Antibody Fv design against an AsnC/Lrp ligand binding domain protein

The target was the transcription regulator AsnC/Lrp ligand binding domain-containing protein from Nitrososphaerota.

Target sequence: MAVQAYVFITTRAGKAKDVAEQVGKISGCRLACMITGRYDVLVLIEAEDLKKLTDTVLSKIHTIDGVERTETAIVV

Starting Fv, numbered sequentially along the heavy (H:) and light (L:) chains: VH: QVQLVQSGAEVKKPGASVKVSCKAFGYTFTKYSMHWVRQAPGQGLEWVGWIRPLIGIAKYAQKFQGRVTMTRDTSISTAYMELSRLRSDDTAVYYCARIDIYGNYDYFGVWGQGTMVTVSS VL: DIQMTQSPSSVSASVGDRVTIACRASQDIDKYLNWYQQRPGKAPQLLIYAASTLQSGVPSRFSGSGSGTDFTLTINSLQPEDFATYYCQQSDYKPFTFGGGTKLEIK

Computed backbone of the complex, before any changes:
Amino acid sequence: MAVQAYVFITTRAGKAKDVAEQVGKISGCRLACMITGRYDVLVLIEAEDLKKLTDTVLSKIHTIDGVERTETAIVV
Amino acid sequence: QVQLVQSGAEVKKPGASVKVSCKAFGYTFTKYSMHWVRQAPGQGLEWVGWIRPLIGIAKYAQKFQGRVTMTRDTSISTAYMELSRLRSDDTAVYYCARIDIYGNYDYFGVWGQGTMVTVSS
Amino acid sequence: DIQMTQSPSSVSASVGDRVTIACRASQDIDKYLNWYQQRPGKAPQLLIYAASTLQSGVPSRFSGSGSGTDFTLTINSLQPEDFATYYCQQSDYKPFTFGGGTKLEIK
């Protein structure tokens, strides 16, 4: 059964567009868009289980240049 | 039964544009992304780009950036791919294909029958 | 972009033979590798996803294996309807790139 999560990303100044584009390339990424407010990019990710979600999809997000901080909310 | 039905073959001259349609049947059109893949005669498969039908946002392979536009009309469950400034090397069969969203698996589970686009002088 | 390399580009075989097709990715793609069959004049059809999971309705003579960068499609006991071109395709990162294809011909 698939696991979904929303990821709220804070980026370095001027990096939100580039981060949204790069996150959108990741296989488990279903939505990546720039947002206003406390965070800069909103992401919806999906994986086959929680381990895969954290070990592959979230790990790939953290490797992207310009990503400063993430907060992940698992969908129940 | 899930099905994608594409518009008919097109013959175009260099410099023209072509717009290929892909009508979806048997599923909720806005739930799945739609991709476009082309195949030149005797050649392999080449990814062109994709659209998220719910929000209308599309992304294109860099090779086609600036020449391709992907749109949709959700009221008739139809996706479109328009390719402009056609060249002879754009001659290909153009397929629409749905990404299956079972869990985290991305694969082209449903394909249209293909639309032959011929670009000749 | 992730480059996908298939070998051989073509293979001739007889009905009943075992055929093996290789696919190599330019980087680790875990198990995010799909296989498609394309019969002449037809659209591609999914055979295998996630490297080794058979799509519903695909005969058990088809199997896939591998992870990381090296993958294999195996057809046991080749049948006349298996004449087609076979493509691997990575689904780890967009753009989802395809191998160059392997054309399977009857001797």

All structures and binding effects here were predicted by computation, and none was measured.

Round 1 tried L:Tyr32→Ser + L:Lys94→Phe, in CDR-L1 and CDR-L3. The starting Fv could not be placed reliably on the target, so its contacts were unknown. Modeling suggested that the binder lost affinity. The variant's placement was also uncertain, leaving the loss unexplained.

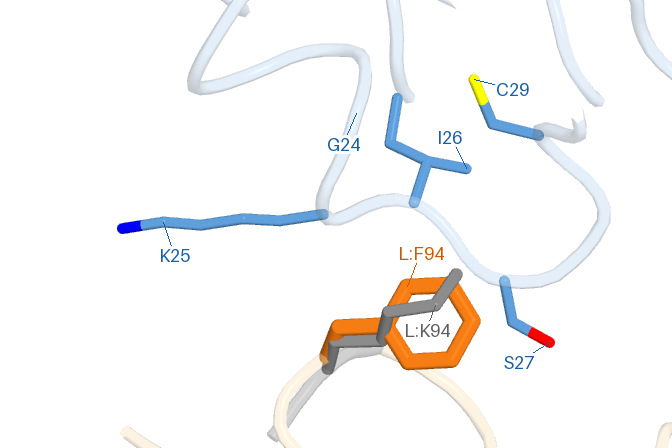
L:Lys94→Phe (old side chain gray, new orange), with target Gly24 to Ser27 and Cys29 in blue. Dashes in these pictures mark polar contacts in a single prediction; the text follows the consensus of the predictions, so the two can differ.

Round 2 put small hydroxyl side chains into CDR-H3 and CDR-L3 with H:Asn104→Ser + L:Lys94→Ser. Placed in the parent sequence, still the starting Fv, they shifted predicted binding unfavorably. No dependable structure showed why.

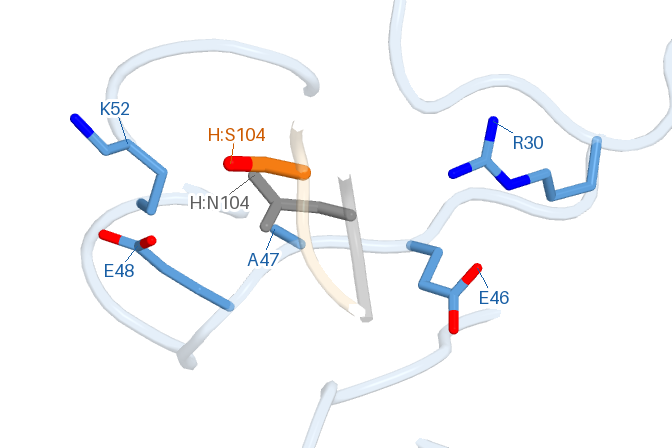
H:Asn104→Ser, with target Arg30, Glu46 to Glu48 and Lys52.

Round 3, H:Gly103→Asp + L:Tyr32→Gln, added a charge to CDR-H3 and removed a ring from CDR-L1. In the model, the Fv appeared worse at binding, and its contacts remained unresolved.

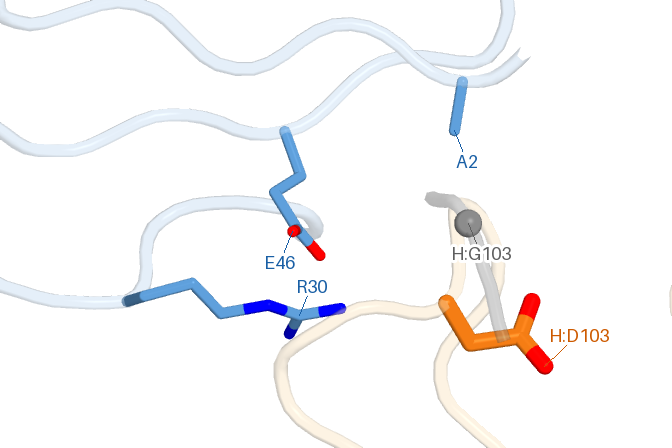
H:Gly103→Asp, with target Ala2, Arg30 and Glu46.

Round 4, H:Arg52→Gly + L:Asp92→Pro, removed a charge each from CDR-H2 and CDR-L3. The pair was predicted to make the Fv bind worse. Glycine and proline both alter loop flexibility, but no reliable complex supported a specific cause.

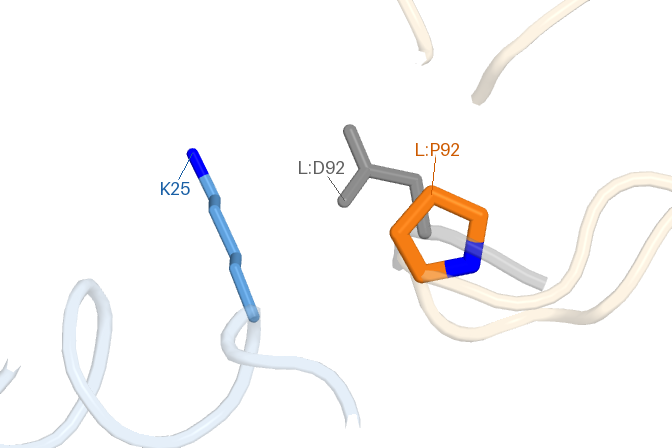
L:Asp92→Pro, with target Lys25 and the old binder laid onto the new pose.

Round 5, H:Asn104→Phe + L:Tyr93→Asn, added a ring to CDR-H3 and took one from CDR-L3. The calculation suggested poorer binding, again without interpretable contacts.

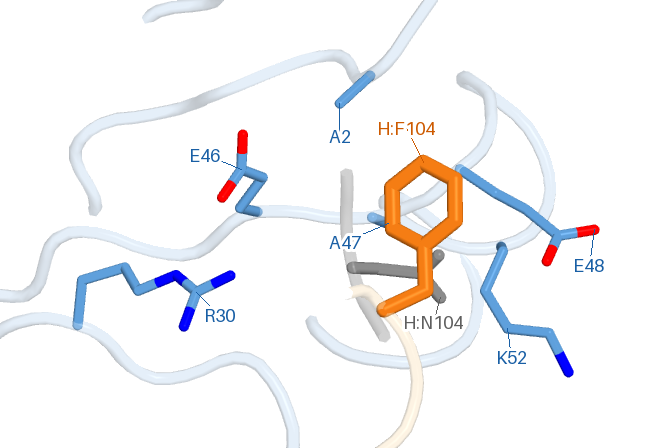
H:Asn104→Phe, with target Ala2, Arg30, Glu46 to Glu48 and Lys52.

Round 6, H:Asn104→Thr + L:Phe96→Tyr, gave a new hydroxyl to each of the same loops. Modeling suggested a gain in affinity, and this became the parent sequence. The Fv now had a defined position. H:Thr104 rested against target helix residues Lys52 and Thr56, and its backbone hydrogen-bonded to target Ser27. L:Tyr96 touched that serine and bonded to its backbone. Holding it from both chains may have helped, though neither mutation was tested alone.

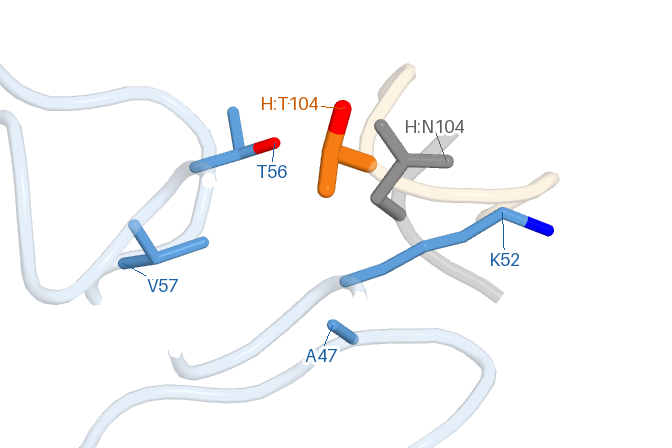
H:Asn104→Thr, with target Ala47, Lys52, Thr56 and Val57 and the old binder laid onto the new pose.

Round 7 tried H:Trp50→Lys + H:Gly103→Ala. The CDR-H2 tryptophan lay against target Arg30, while the glycine's backbone hydrogen-bonded to both backbone and side chain of target Glu48. Predicted binding shifted unfavorably, and the Fv's placement became uncertain. Lysine may have repelled the arginine, or alanine's methyl group may have hindered the close backbone approach.

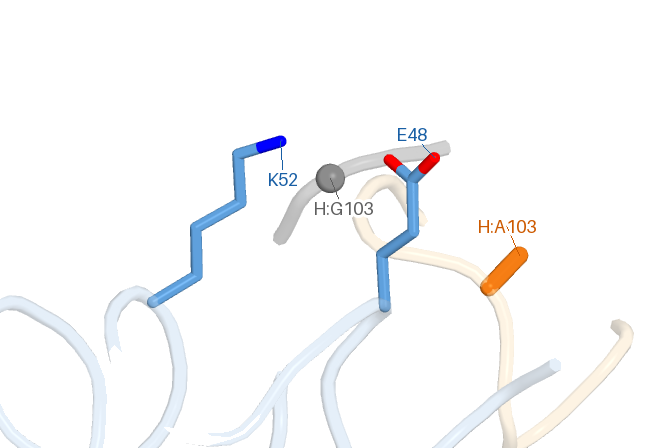
H:Gly103→Ala laid onto the earlier design's pose, with target Glu48 and Lys52.

Round 8 tried L:Tyr93→Asn + L:Lys94→Met. The tyrosine covered target Lys25 and Ile26. The lysine's side chain hydrogen-bonded to the backbone of target Gly24, Ile26 and Cys29, near the like charge of Arg30. It also touched target Lys25 and paired with it backbone to backbone. In the model, the variant appeared far worse at binding and had no dependable position. Methionine cannot replace lysine's side-chain hydrogen bonds, and asparagine offers less surface than tyrosine, so both may have contributed.

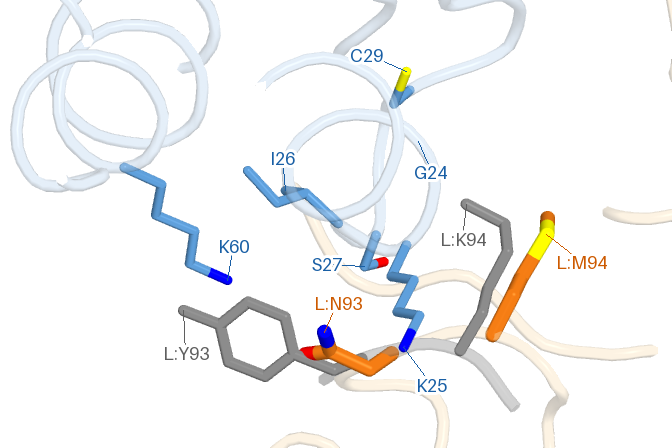
L:Tyr93→Asn + L:Lys94→Met, with target Gly24 to Ser27, Cys29 and Lys60.

Round 9 tried H:Arg52→Tyr + H:Ile101→Leu. The arginine lay against target Arg30, and the CDR-H3 isoleucine against target Ala47. The pair was predicted to make the Fv bind far better and was carried forward. H:Tyr52 still touched target Arg30, reached Leu44 and hydrogen-bonded to Gln4, while H:Leu101 contacted target Glu46 as well as Ala47. Removing a positive charge beside another and covering more of the target's strands were both plausible reasons.

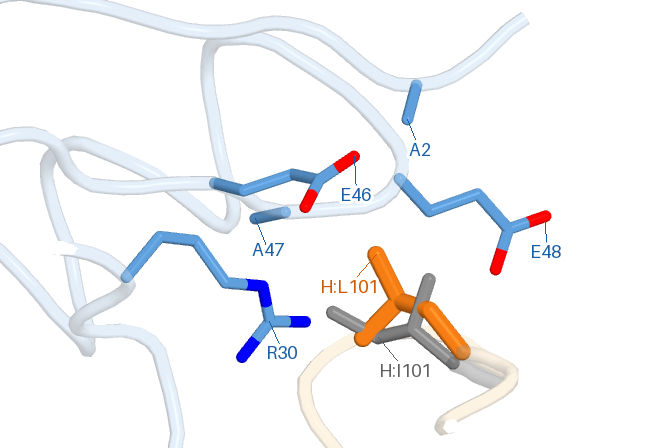
H:Ile101→Leu, with target Ala2, Arg30 and Glu46 to Glu48.

Round 10 tried H:Ser33→Ala + L:Lys94→Asp. The CDR-H1 serine only grazed target Arg30, whereas the lysine held the target backbone at Gly24, Ile26 and Cys29. The calculation suggested much poorer binding, with no reliable complex. Aspartate was the likelier cause, since it would present a negative charge to carbonyl oxygens that need a donor.

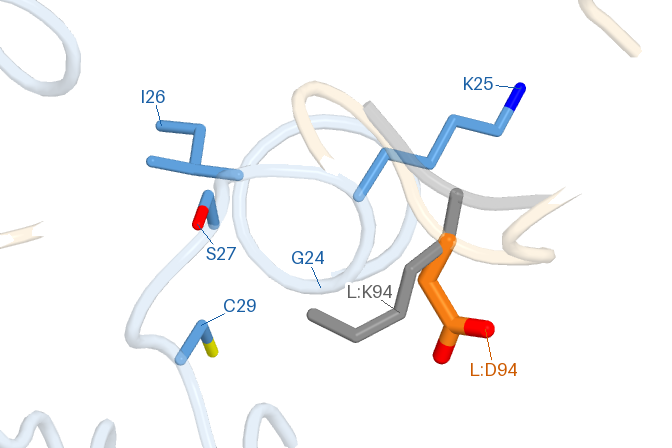
L:Lys94→Asp, with target Gly24 to Ser27 and Cys29.

Round 11, H:Ser33→Arg + H:Gly103→Phe, enlarged the residue skimming target Arg30 and the one bonded to target Glu48. Modeling suggested a large loss of affinity, and the Fv could no longer be placed with confidence. Charge repulsion at H:33 or crowding at H:103 could have been responsible.

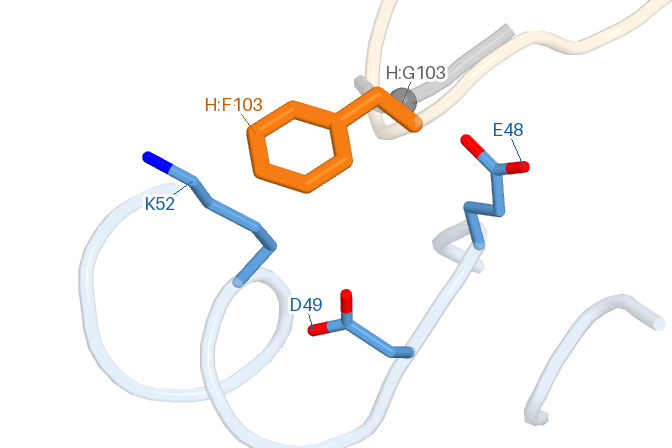
H:Gly103→Phe, with target Glu48, Asp49 and Lys52.

Round 12, L:Tyr93→Asn + L:Lys94→Arg, changed the pair holding target Gly24 to Ile26 and Cys29. In the parent sequence, it shifted predicted binding sharply for the worse. L:Asn93 touched only target Lys25. L:Arg94 kept most of lysine's hydrogen bonds but lost that to target Gly24 and brought its charge near Arg30. Elsewhere, L:Tyr32 gained a hydrogen bond to target Lys60, and H:Ile55 left target Leu31. A poorer fit of the bulkier arginine, the missing ring, or both may have explained the loss.

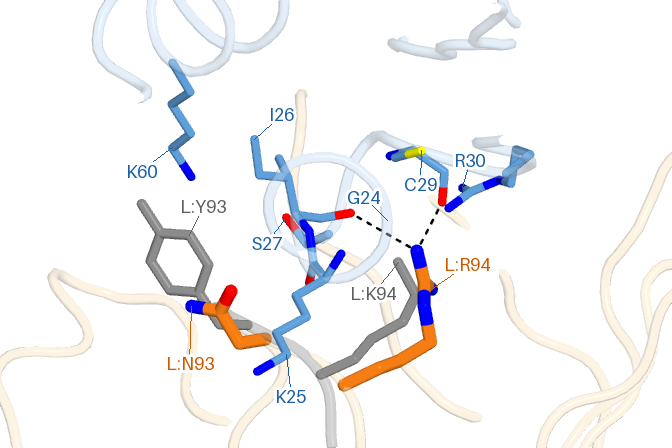
L:Tyr93→Asn + L:Lys94→Arg, with target Gly24 to Ser27, Cys29, Arg30 and Lys60.

Round 13 tried L:Tyr93→Trp + L:Tyr96→Phe. The first tyrosine lay over target Lys25 and Ile26, and the second hydrogen-bonded to the backbone of target Ser27. In the model, the Fv appeared worse at binding. L:Trp93 kept its neighbors and added target Ile64, while L:Phe96 touched target Ser27 without bonding. The missing hydroxyl may have outweighed the added surface.

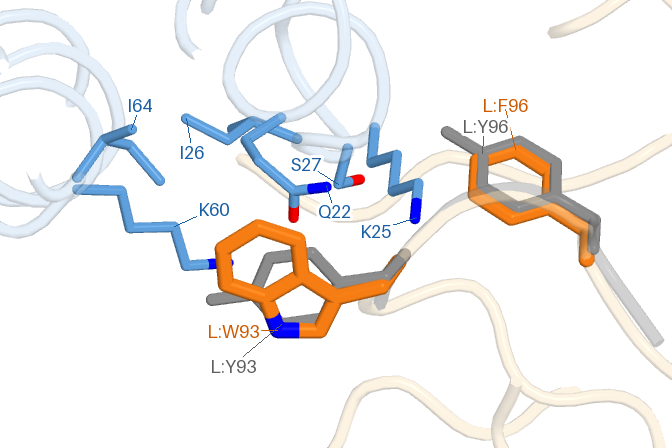
L:Tyr93→Trp + L:Tyr96→Phe, with target Gln22, Lys25 to Ser27, Lys60 and Ile64.

Round 14 tried H:Trp50→Ser + H:Tyr102→Thr. The tryptophan rested on target Arg30, and the CDR-H3 tyrosine brushed target Glu48. The pair was predicted to make the Fv bind far worse. H:Ser50 made no lasting contact, while H:Thr102 still brushed the glutamate. H:Tyr52 lost its bond to target Gln4, H:Ile57 left target Leu31, and contact with target Ala47 passed from H:Leu101 to H:Thr104. Losing the indole may have loosened the surrounding patch.

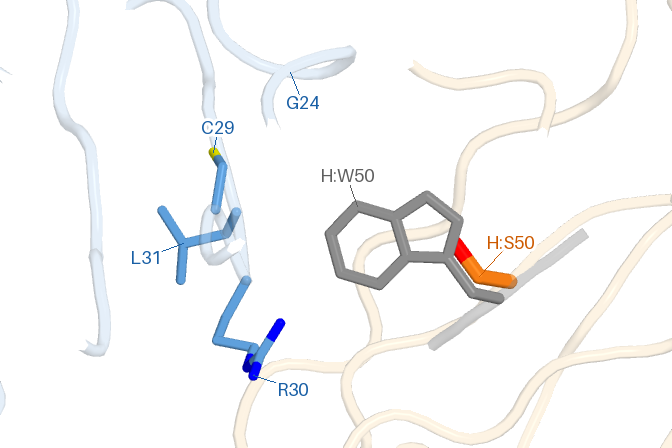
H:Trp50→Ser, with target Gly24 and Cys29 to Leu31.

Round 15 tried H:Leu54→Lys + H:Ile55→Phe in CDR-H2. The leucine had no consistent partner, and the isoleucine touched target Leu31. The calculation suggested much better binding, and both mutations joined the parent sequence. H:Phe55 spanned target Tyr6 and Leu31, while H:Lys54 just reached that tyrosine. The ring probably suited this hydrophobic patch, though its effect was not isolated.

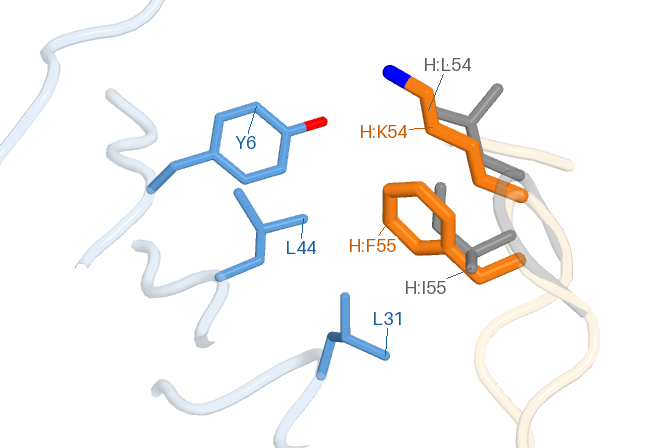
H:Leu54→Lys + H:Ile55→Phe, with target Tyr6, Leu31 and Leu44.

Round 16 tried H:Lys54→Leu + H:Leu101→Phe. The lysine grazed target Tyr6, and H:Leu101 sat against target Glu46 and Ala47. Modeling suggested a steep loss of affinity. H:Leu54 made no stable contact, and H:Phe101 traded target Ala47 for Arg30. H:Tyr102 settled against target Glu48, but H:Tyr52 lost target Gln4 and Leu44, and H:Phe55 lost target Tyr6. The bulky new ring may have displaced CDR-H2, although the reversion could also have mattered.

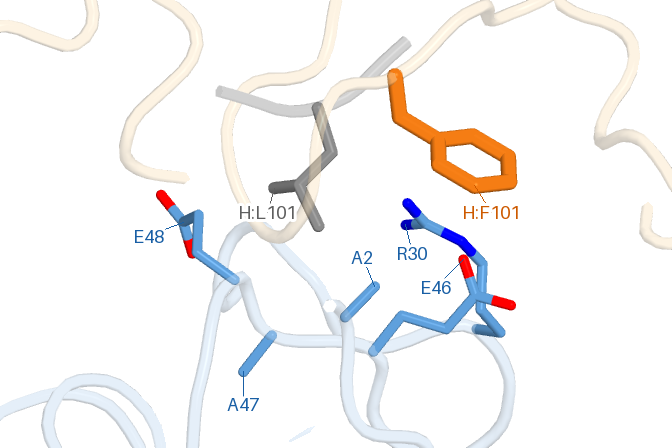
H:Leu101→Phe, with target Ala2, Arg30 and Glu46 to Glu48.

The best design came from round 15 and carried H:Arg52→Tyr + H:Leu54→Lys + H:Ile55→Phe + H:Ile101→Leu + H:Asn104→Thr + L:Phe96→Tyr. It was predicted to bind far better than the start, through a confidently modeled interface.

Final sequence: VH: QVQLVQSGAEVKKPGASVKVSCKAFGYTFTKYSMHWVRQAPGQGLEWVGWIYPKFGIAKYAQKFQGRVTMTRDTSISTAYMELSRLRSDDTAVYYCARIDLYGTYDYFGVWGQGTMVTVSS VL: DIQMTQSPSSVSASVGDRVTIACRASQDIDKYLNWYQQRPGKAPQLLIYAASTLQSGVPSRFSGSGSGTDFTLTINSLQPEDFATYYCQQSDYKPYTFGGGTKLEIK

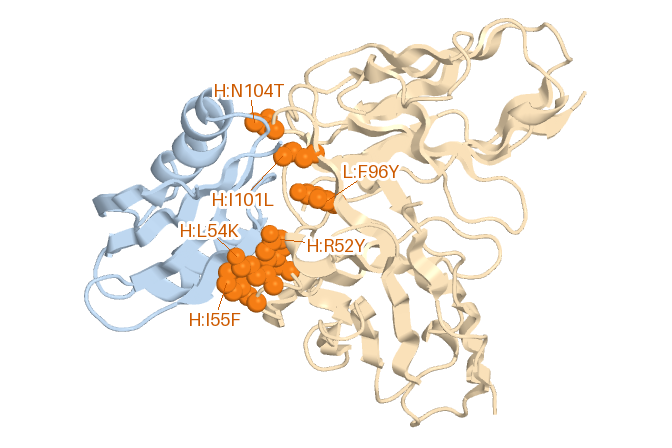
The final complex, with the target pale blue, the binder pale orange and side chains differing from the start as orange spheres.

On the target's strands, the predictions favored aromatic and hydrophobic side chains: H:Trp50 on target Arg30, H:Tyr52 on target Gln4, Arg30 and Leu44, H:Phe55 and H:Ile57 around target Leu31, and a moderately sized H:Leu101 on target Glu46 and Ala47. Nearby, they favored the minimal H:Gly103 against target Glu48 and a compact H:Thr104 against the helix. The acidic H:Asp106, never varied, and L:Asp92 formed salt bridges with target Arg30 and Lys60, respectively.

Along target Gly24 to Cys29, they favored a ring at L:93 and donors for the exposed backbone, chiefly L:Lys94. Tyrosine at L:96 also appeared useful, although its bond was not among the final design's contacts. With the caveat that every mutation came paired with another, the predictions argued against replacing L:Lys94 or H:Trp50, enlarging H:Gly103 or H:Leu101, and adding positive charge beside target Arg30.